Side-chain recognition between a nanobody and an ASCH domain

A phenylalanine in a loop near the amino terminus was the most distinctive residue of this site on an ASCH domain-containing protein from Bacillales. The site also took in a proline-containing loop and a helix presenting a lysine beside an isoleucine. All structures and outcomes described here were computed, and none was checked by experiment.

Target sequence: MIHKMGLFEIPFNSIKLGRKIVEVRLYDEKRRKLNIGDKIEFVQIPDKNDAVTVKVTGLRNYNTFKEMYEDISPSDLDTVGESVEEMVENTYKIYTPEKEKEWGTLAISVKLEA

Starting nanobody sequence: ELQLVESGGGLVQAGGSLTVSCAASGFTFSDYIMGWSRQAPGKERELVAAILRGGTASYADTVKGRFTISRDNAKNTLYLQMNSLKPEDTAMYYCAAYDGSTALDESYRGDYWGQGTQVTVSG

Modelled complex:
Amino acid sequence: MIHKMGLFEIPFNSIKLGRKIVEVRLYDEKRRKLNIGDKIEFVQIPDKNDAVTVKVTGLRNYNTFKEMYEDISPSDLDTVGESVEEMVENTYKIYTPEKEKEWGTLAISVKLEA
Amino acid sequence: ELQLVESGGGLVQAGGSLTVSCAASGFTFSDYIMGWSRQAPGKERELVAAILRGGTASYADTVKGRFTISRDNAKNTLYLQMNSLKPEDTAMYYCAAYDGSTALDESYRGDYWGQGTQVTVSG
């Protein structure tokens, strides 16, 4: 099954270049449909003029982003040099603690298909 | 209750400039990613600019270098400065609010929408 998701330019390029191999999302209804072996087409947002396809190689859910970042290597997230606290703060620029509590979080391990 | 009200649209000559704004109420404005979308007659709605909670902005290629999105969290207001306007910029412009998952949706539909403000570029 192929899922479509958006990424802003910086994380999009990080996945396209193979630097980031774990994508981080809320474990919302759309993400609960992911299975290992599925494909994701990441679309660069807002203009949708570039895309990259990956295969899902792992799915790990956590109650909080803090717990996730304590478990996952910064090199897999392309965040080497950031503390856990800095990674959580940056994540909260996108997601809120209220949504984190409501849905939980998902780490999606991916492999480029090229 | 959450409301988004766009204003500042109008008729402008090609090459001209216009600022549209969006007043937000009924929610904690600073908690949302905000965006401007537009819809021309007979076309699909398209996201033209987005701005994160921390102020980082992203733009569609068709408006890069001409449009600037900004937010004033103290006034609960979102802005779009549009310069070097072209007839193809003619559209209804909508303010939208996104929780994180909808802002990273490939469709960019958003959780909440205003009623829009019309921008018409004559040329």

Residues are numbered sequentially along each chain, without an antibody numbering scheme. At the start, binder Leu52 and Ser58 in CDR2 and Leu104 in CDR3 gathered around that phenylalanine, target Phe8. Binder Ile33 and Arg53 met the target stretch from Tyr92 to Thr96. Each candidate carried one or more binder substitutions and was compared with the reference, the best design up to that point.

The binder with Y59W was predicted to roughly match the reference. The CDR2 tyrosine had only grazed target Pro46 and Asp47, and tryptophan grazed Pro46 alone. The larger ring apparently found little to bury at this edge of the site, and tyrosine was kept.

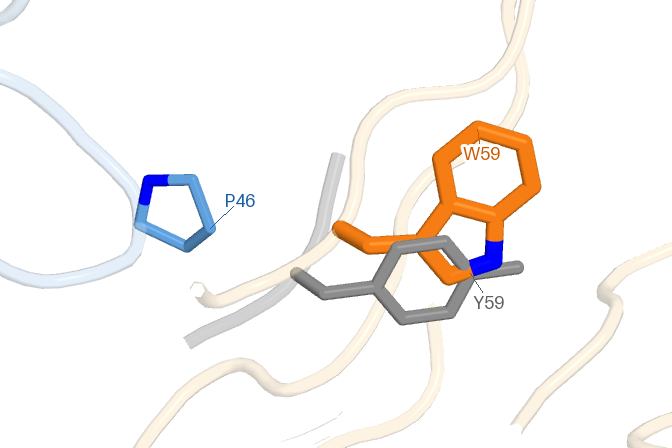
Y59W near target Pro46, with the old side chain in gray, the new one in orange and the target in blue. Only one of the repeated predictions is pictured each time, with dashes for its possible hydrogen bonds; the description keeps to bonds found in a majority of the models.

The binder bearing S58N outperformed the reference in the prediction. Both serine and asparagine at this CDR2 position rested against target Phe8. The longer amide may have fitted the ring better, although the contacts did not establish why. This candidate became the reference.

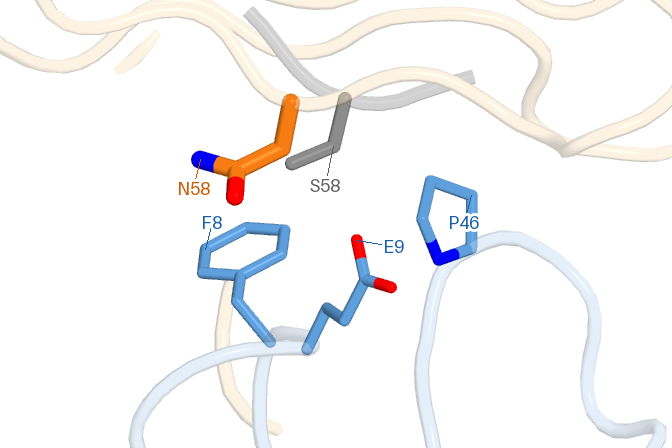
S58N with target Phe8, Glu9 and Pro46.

Per the model, D31T, G100A and A103R together probably lowered affinity greatly. In CDR1, Asp31 had touched target Thr96, near the like charge of target Glu98. In CDR3, Gly100 had brushed target Ile94 and Tyr95, and Ala103 had brushed target Phe8 and Ile45. The altered binder could not be placed reliably. Crowding or a charge near nonpolar surface might have been responsible, but no substitution could be singled out, and none was kept.

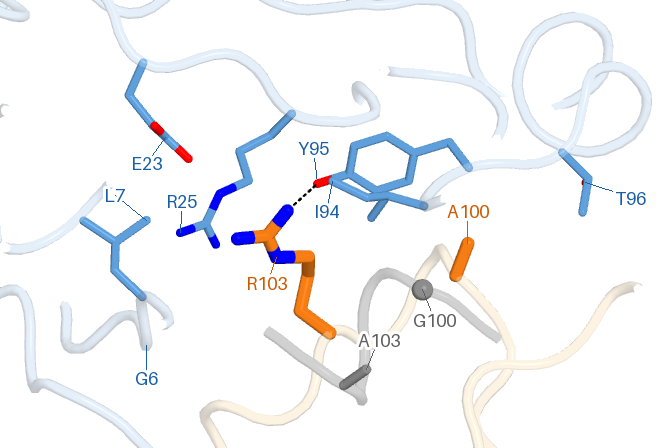
A103R and G100A with target residues including Gly6, Arg25, Ile94 and Tyr95.

I33V, G54Q and L104F were expected to leave the nanobody binding about as tightly as the reference. Valine in CDR1 preserved the contact with target Ile94, while glutamine in CDR2, like glycine, only skimmed target Lys93. Binder Phe104 kept leucine's backbone hydrogen bond to target Gly6 and its contacts with target Phe8, Arg25 and Ile94, adding packing against Gly6 and Tyr95. Binder Arg53 also reached target Ile94, and binder Ser101 gained a backbone hydrogen bond with target Arg31. The added contacts brought no net advantage, and the reference stood.

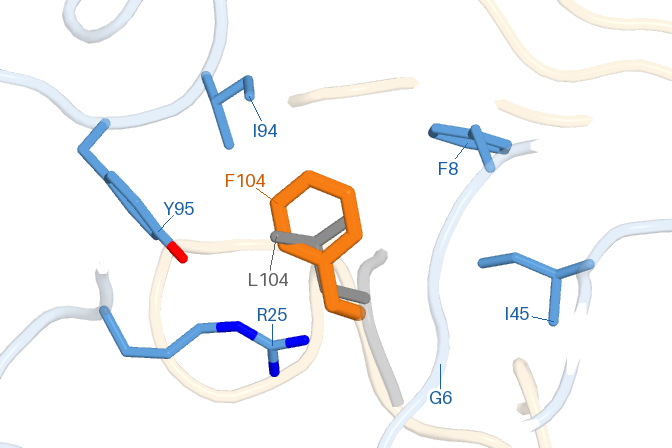
L104F among target Gly6, Phe8, Arg25, Ile94 and Tyr95.

The binder with L104Y was predicted to underperform the reference. Tyrosine retained the backbone bond to target Gly6 and the packing against target Phe8, Arg25 and Ile94, but binder Leu52 lost its contact with Ile94. The hydroxyl-bearing ring may have disturbed its neighbors on this shared patch, and leucine stayed.

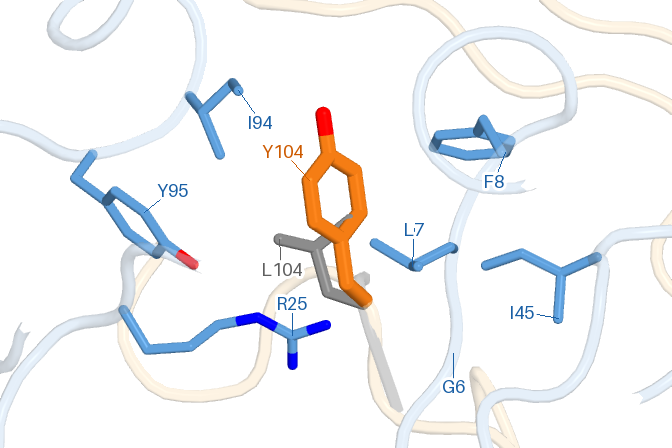
L104Y among target Gly6, Phe8, Arg25, Ile94 and Tyr95.

The binder bearing L52Y fell far short of the reference in the calculation. Leucine had lain against target Lys93 and Ile94, whereas tyrosine lay against target Phe8 and Ile94. Giving up part of the helix contact for the ring seemed a poor exchange, and the substitution was dropped.

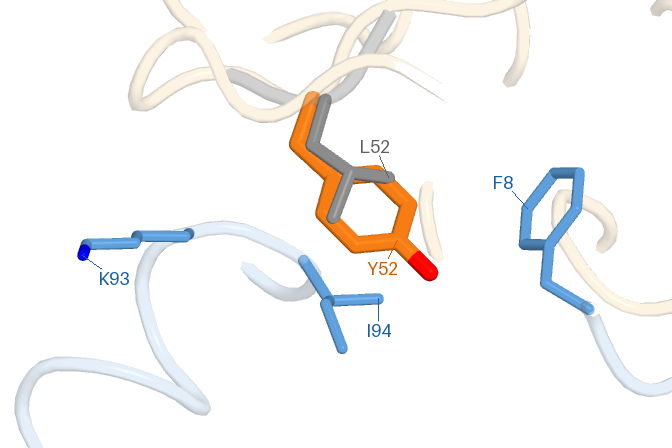
L52Y with target Phe8, Lys93 and Ile94.

According to the model, N58T probably lowered affinity. Threonine still touched target Phe8, but binder Ala50 lost contact with that ring, and binder Leu52 with target Ile94. Branching close to the backbone may have unsettled the surrounding CDR2 packing. Asparagine remained.

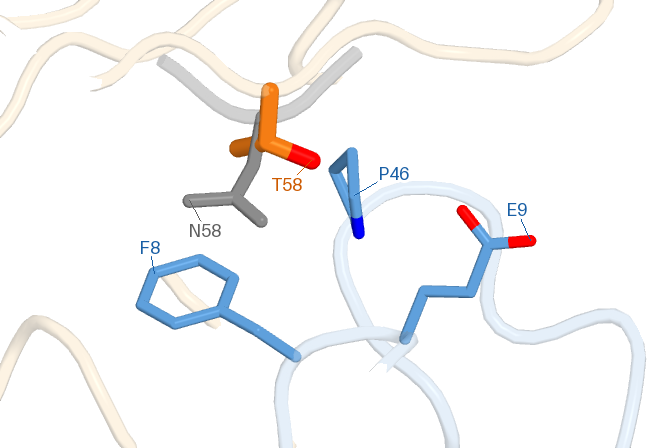
N58T with target Phe8, Glu9 and Pro46.

A103I probably left the modelled nanobody binding more tightly. Alanine had scarcely reached target Phe8 and Ile45, while isoleucine settled against Phe8. Binder Asp31 lost its contact with target Thr96, and binder Asp99 its salt bridge to target Lys99, so nonpolar burial of the ring appeared to outweigh those losses. This candidate became the reference.

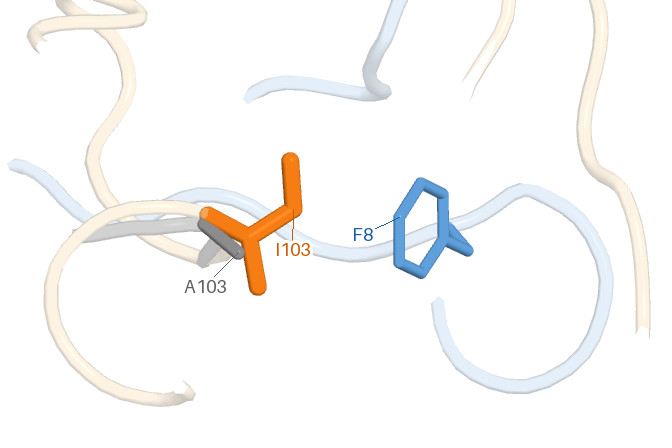
A103I beside target Phe8.

The binder with R53Q was predicted to bind far less well than the reference. The CDR2 arginine had hydrogen-bonded to the backbone of target Tyr92, paired its own backbone with that of target Lys93, and lain along target Lys93 and Thr96. Glutamine kept only the Lys93 packing. Binder Leu52 also came away from target Lys93 and Ile94, and binder Glu106 from target Val43. The return of the salt bridge from binder Asp99 to target Lys99 evidently did not compensate, and arginine was retained.

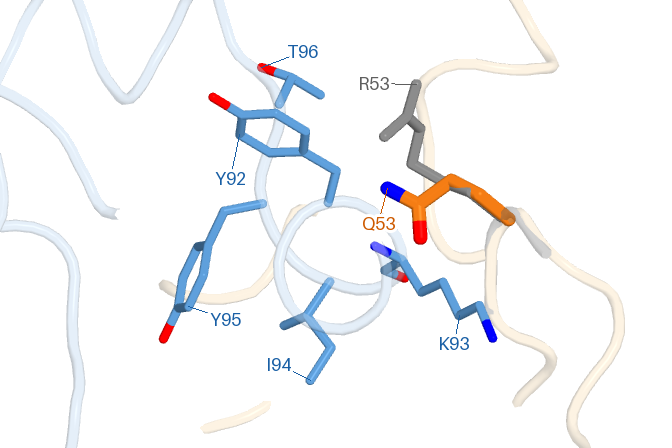
R53Q beside the target stretch from Tyr92 to Thr96.

The binder bearing I33W, N58I and D99W performed far below the reference in the prediction. Previously, binder Ile33 had met target Ile94, binder Asn58 had met target Phe8, and CDR3 Asp99 had lightly touched target Ile94 and Lys99. No dependable arrangement of the new complex emerged. Two tryptophans may have overfilled the space beside the helix, but their effects could not be separated from that of N58I. All were discarded.

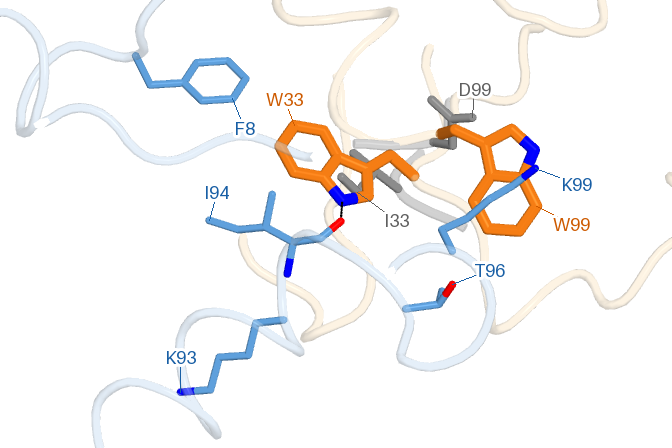
I33W and D99W with target Phe8, Lys93, Ile94, Thr96 and Lys99.

Per the model, R53S probably reduced affinity sharply. Serine lost arginine's hydrogen bonds and packing, leaving a glancing contact with target Lys93. Binder Glu106 and Tyr108 lost packing against target Val43 and Pro46, respectively, although binder Asp99 regained its salt bridge and binder Leu104 added a backbone hydrogen bond with target Arg25. Together with the glutamine result, this suggested that the end of the helix called for arginine's reach and hydrogen-bond donors. The reference was unchanged.

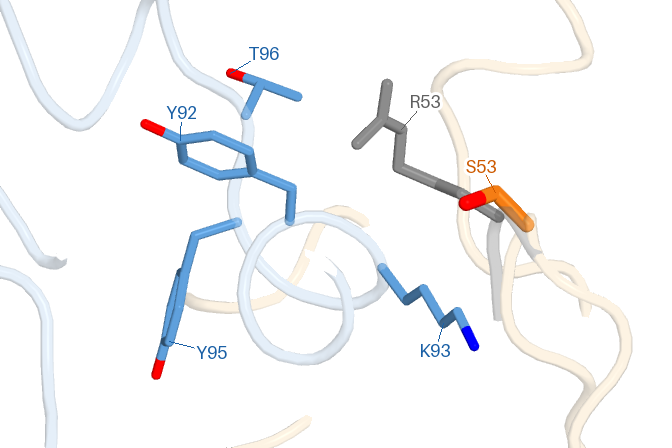
R53S with target Tyr92, Lys93, Tyr95 and Thr96.

Y108W was expected to leave binding about as tight as before. The CDR3 tyrosine had contacted target Ile45, Pro46 and Lys48 and hydrogen-bonded to the Pro46 backbone. Tryptophan merely brushed Lys48, while binder Leu52 gained contact with target Phe8. The tyrosine's interactions thus seemed dispensable or readily offset, though it stayed in the reference.

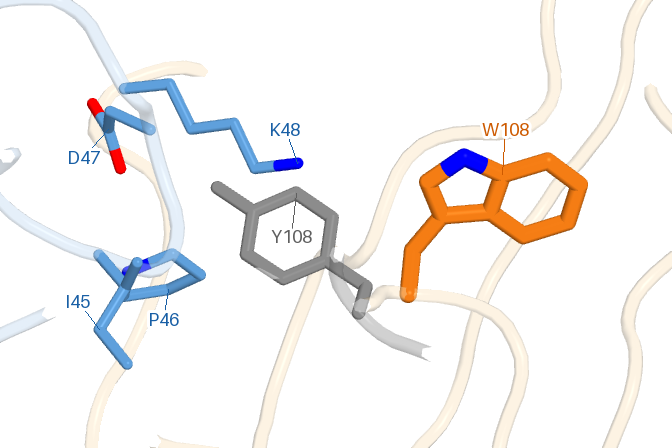
Y108W beside the target loop from Ile45 to Lys48.

The binder with G54K was predicted to outbind the reference. Where glycine had hardly reached target Lys93, the new CDR2 lysine rested against it, and binder Asp31 recovered its contact with target Thr96. Lysines can associate through their hydrocarbon stems while holding their charges apart, and nearby target Glu89 may have favored the added positive charge. The substitution was carried forward.

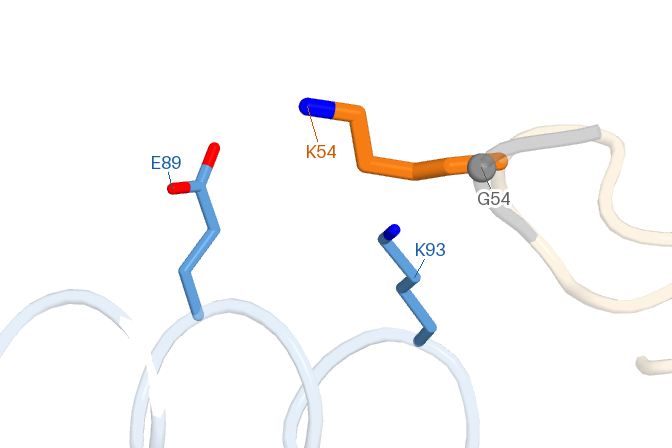
G54K with target Glu89 and Lys93.

The binder bearing I33E greatly underperformed the reference in the calculation. Isoleucine had made a hydrophobic contact with target Ile94, and with glutamate the model found no trustworthy binding geometry. The cost of stripping water from a carboxylate beside a nonpolar side chain was a plausible cause. Isoleucine was kept.

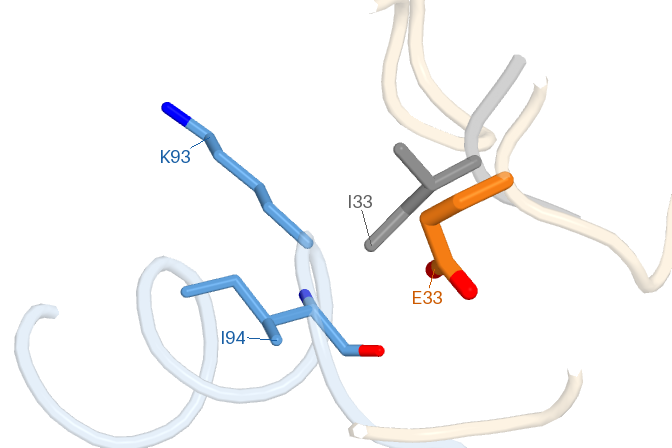
I33E with target Lys93 and Ile94.

In the model, L52Y on the current reference probably made little difference to affinity. Leucine and tyrosine both contacted target Phe8, Lys93 and Ile94. The same substitution had lost the Lys93 contact and fared far worse before binder Ile103 and Lys54 were present, so its effect appeared to depend on those neighbors. Leucine remained.

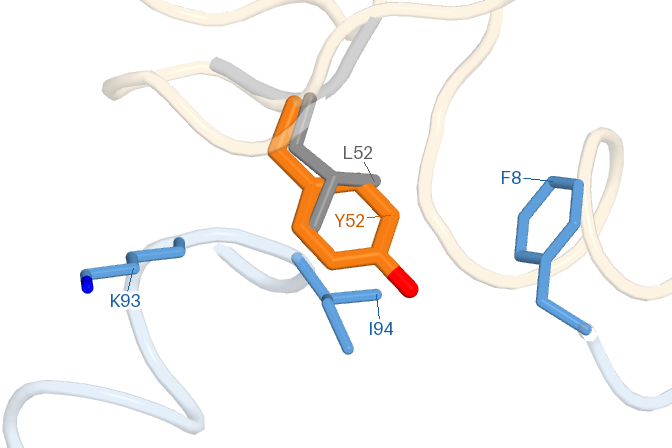
L52Y with target Phe8, Lys93 and Ile94.

Together, I33V, N58S and Y108E probably left the modelled nanobody binding more tightly. Binder Val33 only skimmed target Lys93 and Ile94, loosening isoleucine's hold on the latter, and binder Ser58 touched target Phe8 as asparagine had. Binder Glu108 gave up tyrosine's interactions with target Ile45, Pro46 and Lys48 and found no stable partner. Elsewhere, binder Leu104 gained packing against target Ile94 and binder Asp105 a salt bridge to target Arg31, while binder Ala50 lost contact with target Phe8. CDR3 may have settled more favorably, but no single substitution could be credited, particularly as serine alone had ranked below asparagine. This candidate became the reference.

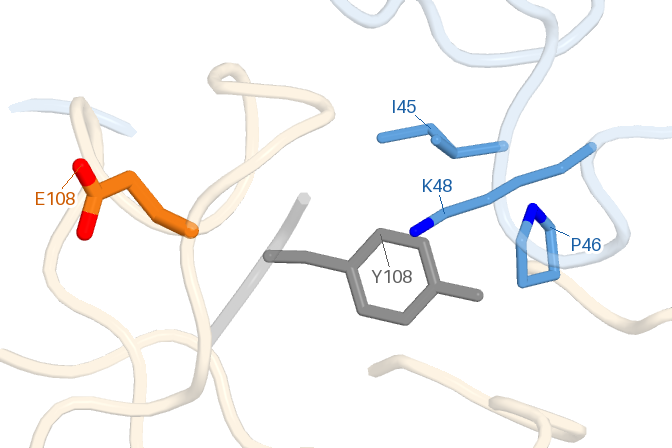
Y108E with target Ile45, Pro46 and Lys48.

That design was the best of the series, with a confidently predicted interface that ranked far above the starting one. It differed from the start by I33V, G54K, A103I and Y108E, position 58 having returned to serine.

Final nanobody sequence: ELQLVESGGGLVQAGGSLTVSCAASGFTFSDYVMGWSRQAPGKERELVAAILRKGTASYADTVKGRFTISRDNAKNTLYLQMNSLKPEDTAMYYCAAYDGSTILDESERGDYWGQGTQVTVSG

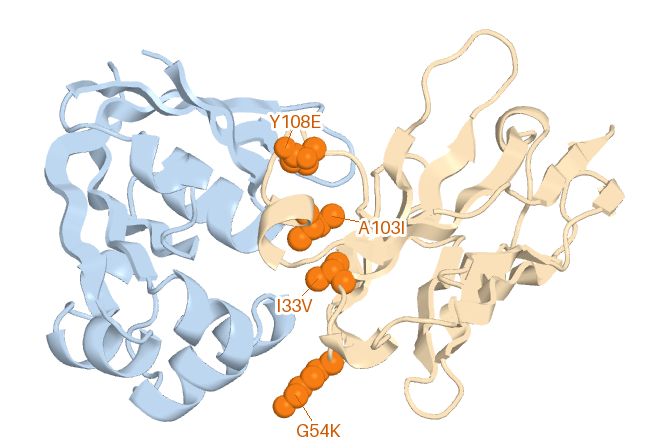
The whole final complex, with the target in pale blue, the binder in pale orange and side chains that differ from the start as orange spheres.

The predictions favored a binder that covered target Phe8 and Ile94 with aliphatic side chains, notably Leu52, Ile103 and Leu104, with isoleucine or valine at position 33. Binder Arg53 anchored the end of the target helix through hydrogen bonds to its backbone, and the backbone of binder Leu104 paired with target Gly6. Binder position 58 suited a small polar residue, asparagine or, in the final combination, serine. Complementary charges bordered this core in the best design, where binder Lys54 met target Glu89, binder Lys64 met target Glu9, and binder Asp105 met target Lys30 and Arg31.

On the binder, the predictions disfavored shorter, neutral replacements for Arg53, glutamate at 33, threonine at 58 and tyrosine at 104, as well as the combinations that included arginine at 103 or tryptophans at 33 and 99. Tyrosine at 52 was at best neutral, tryptophan at 59 or 108 brought no gain, and position 108 did not need an aromatic ring in the final setting.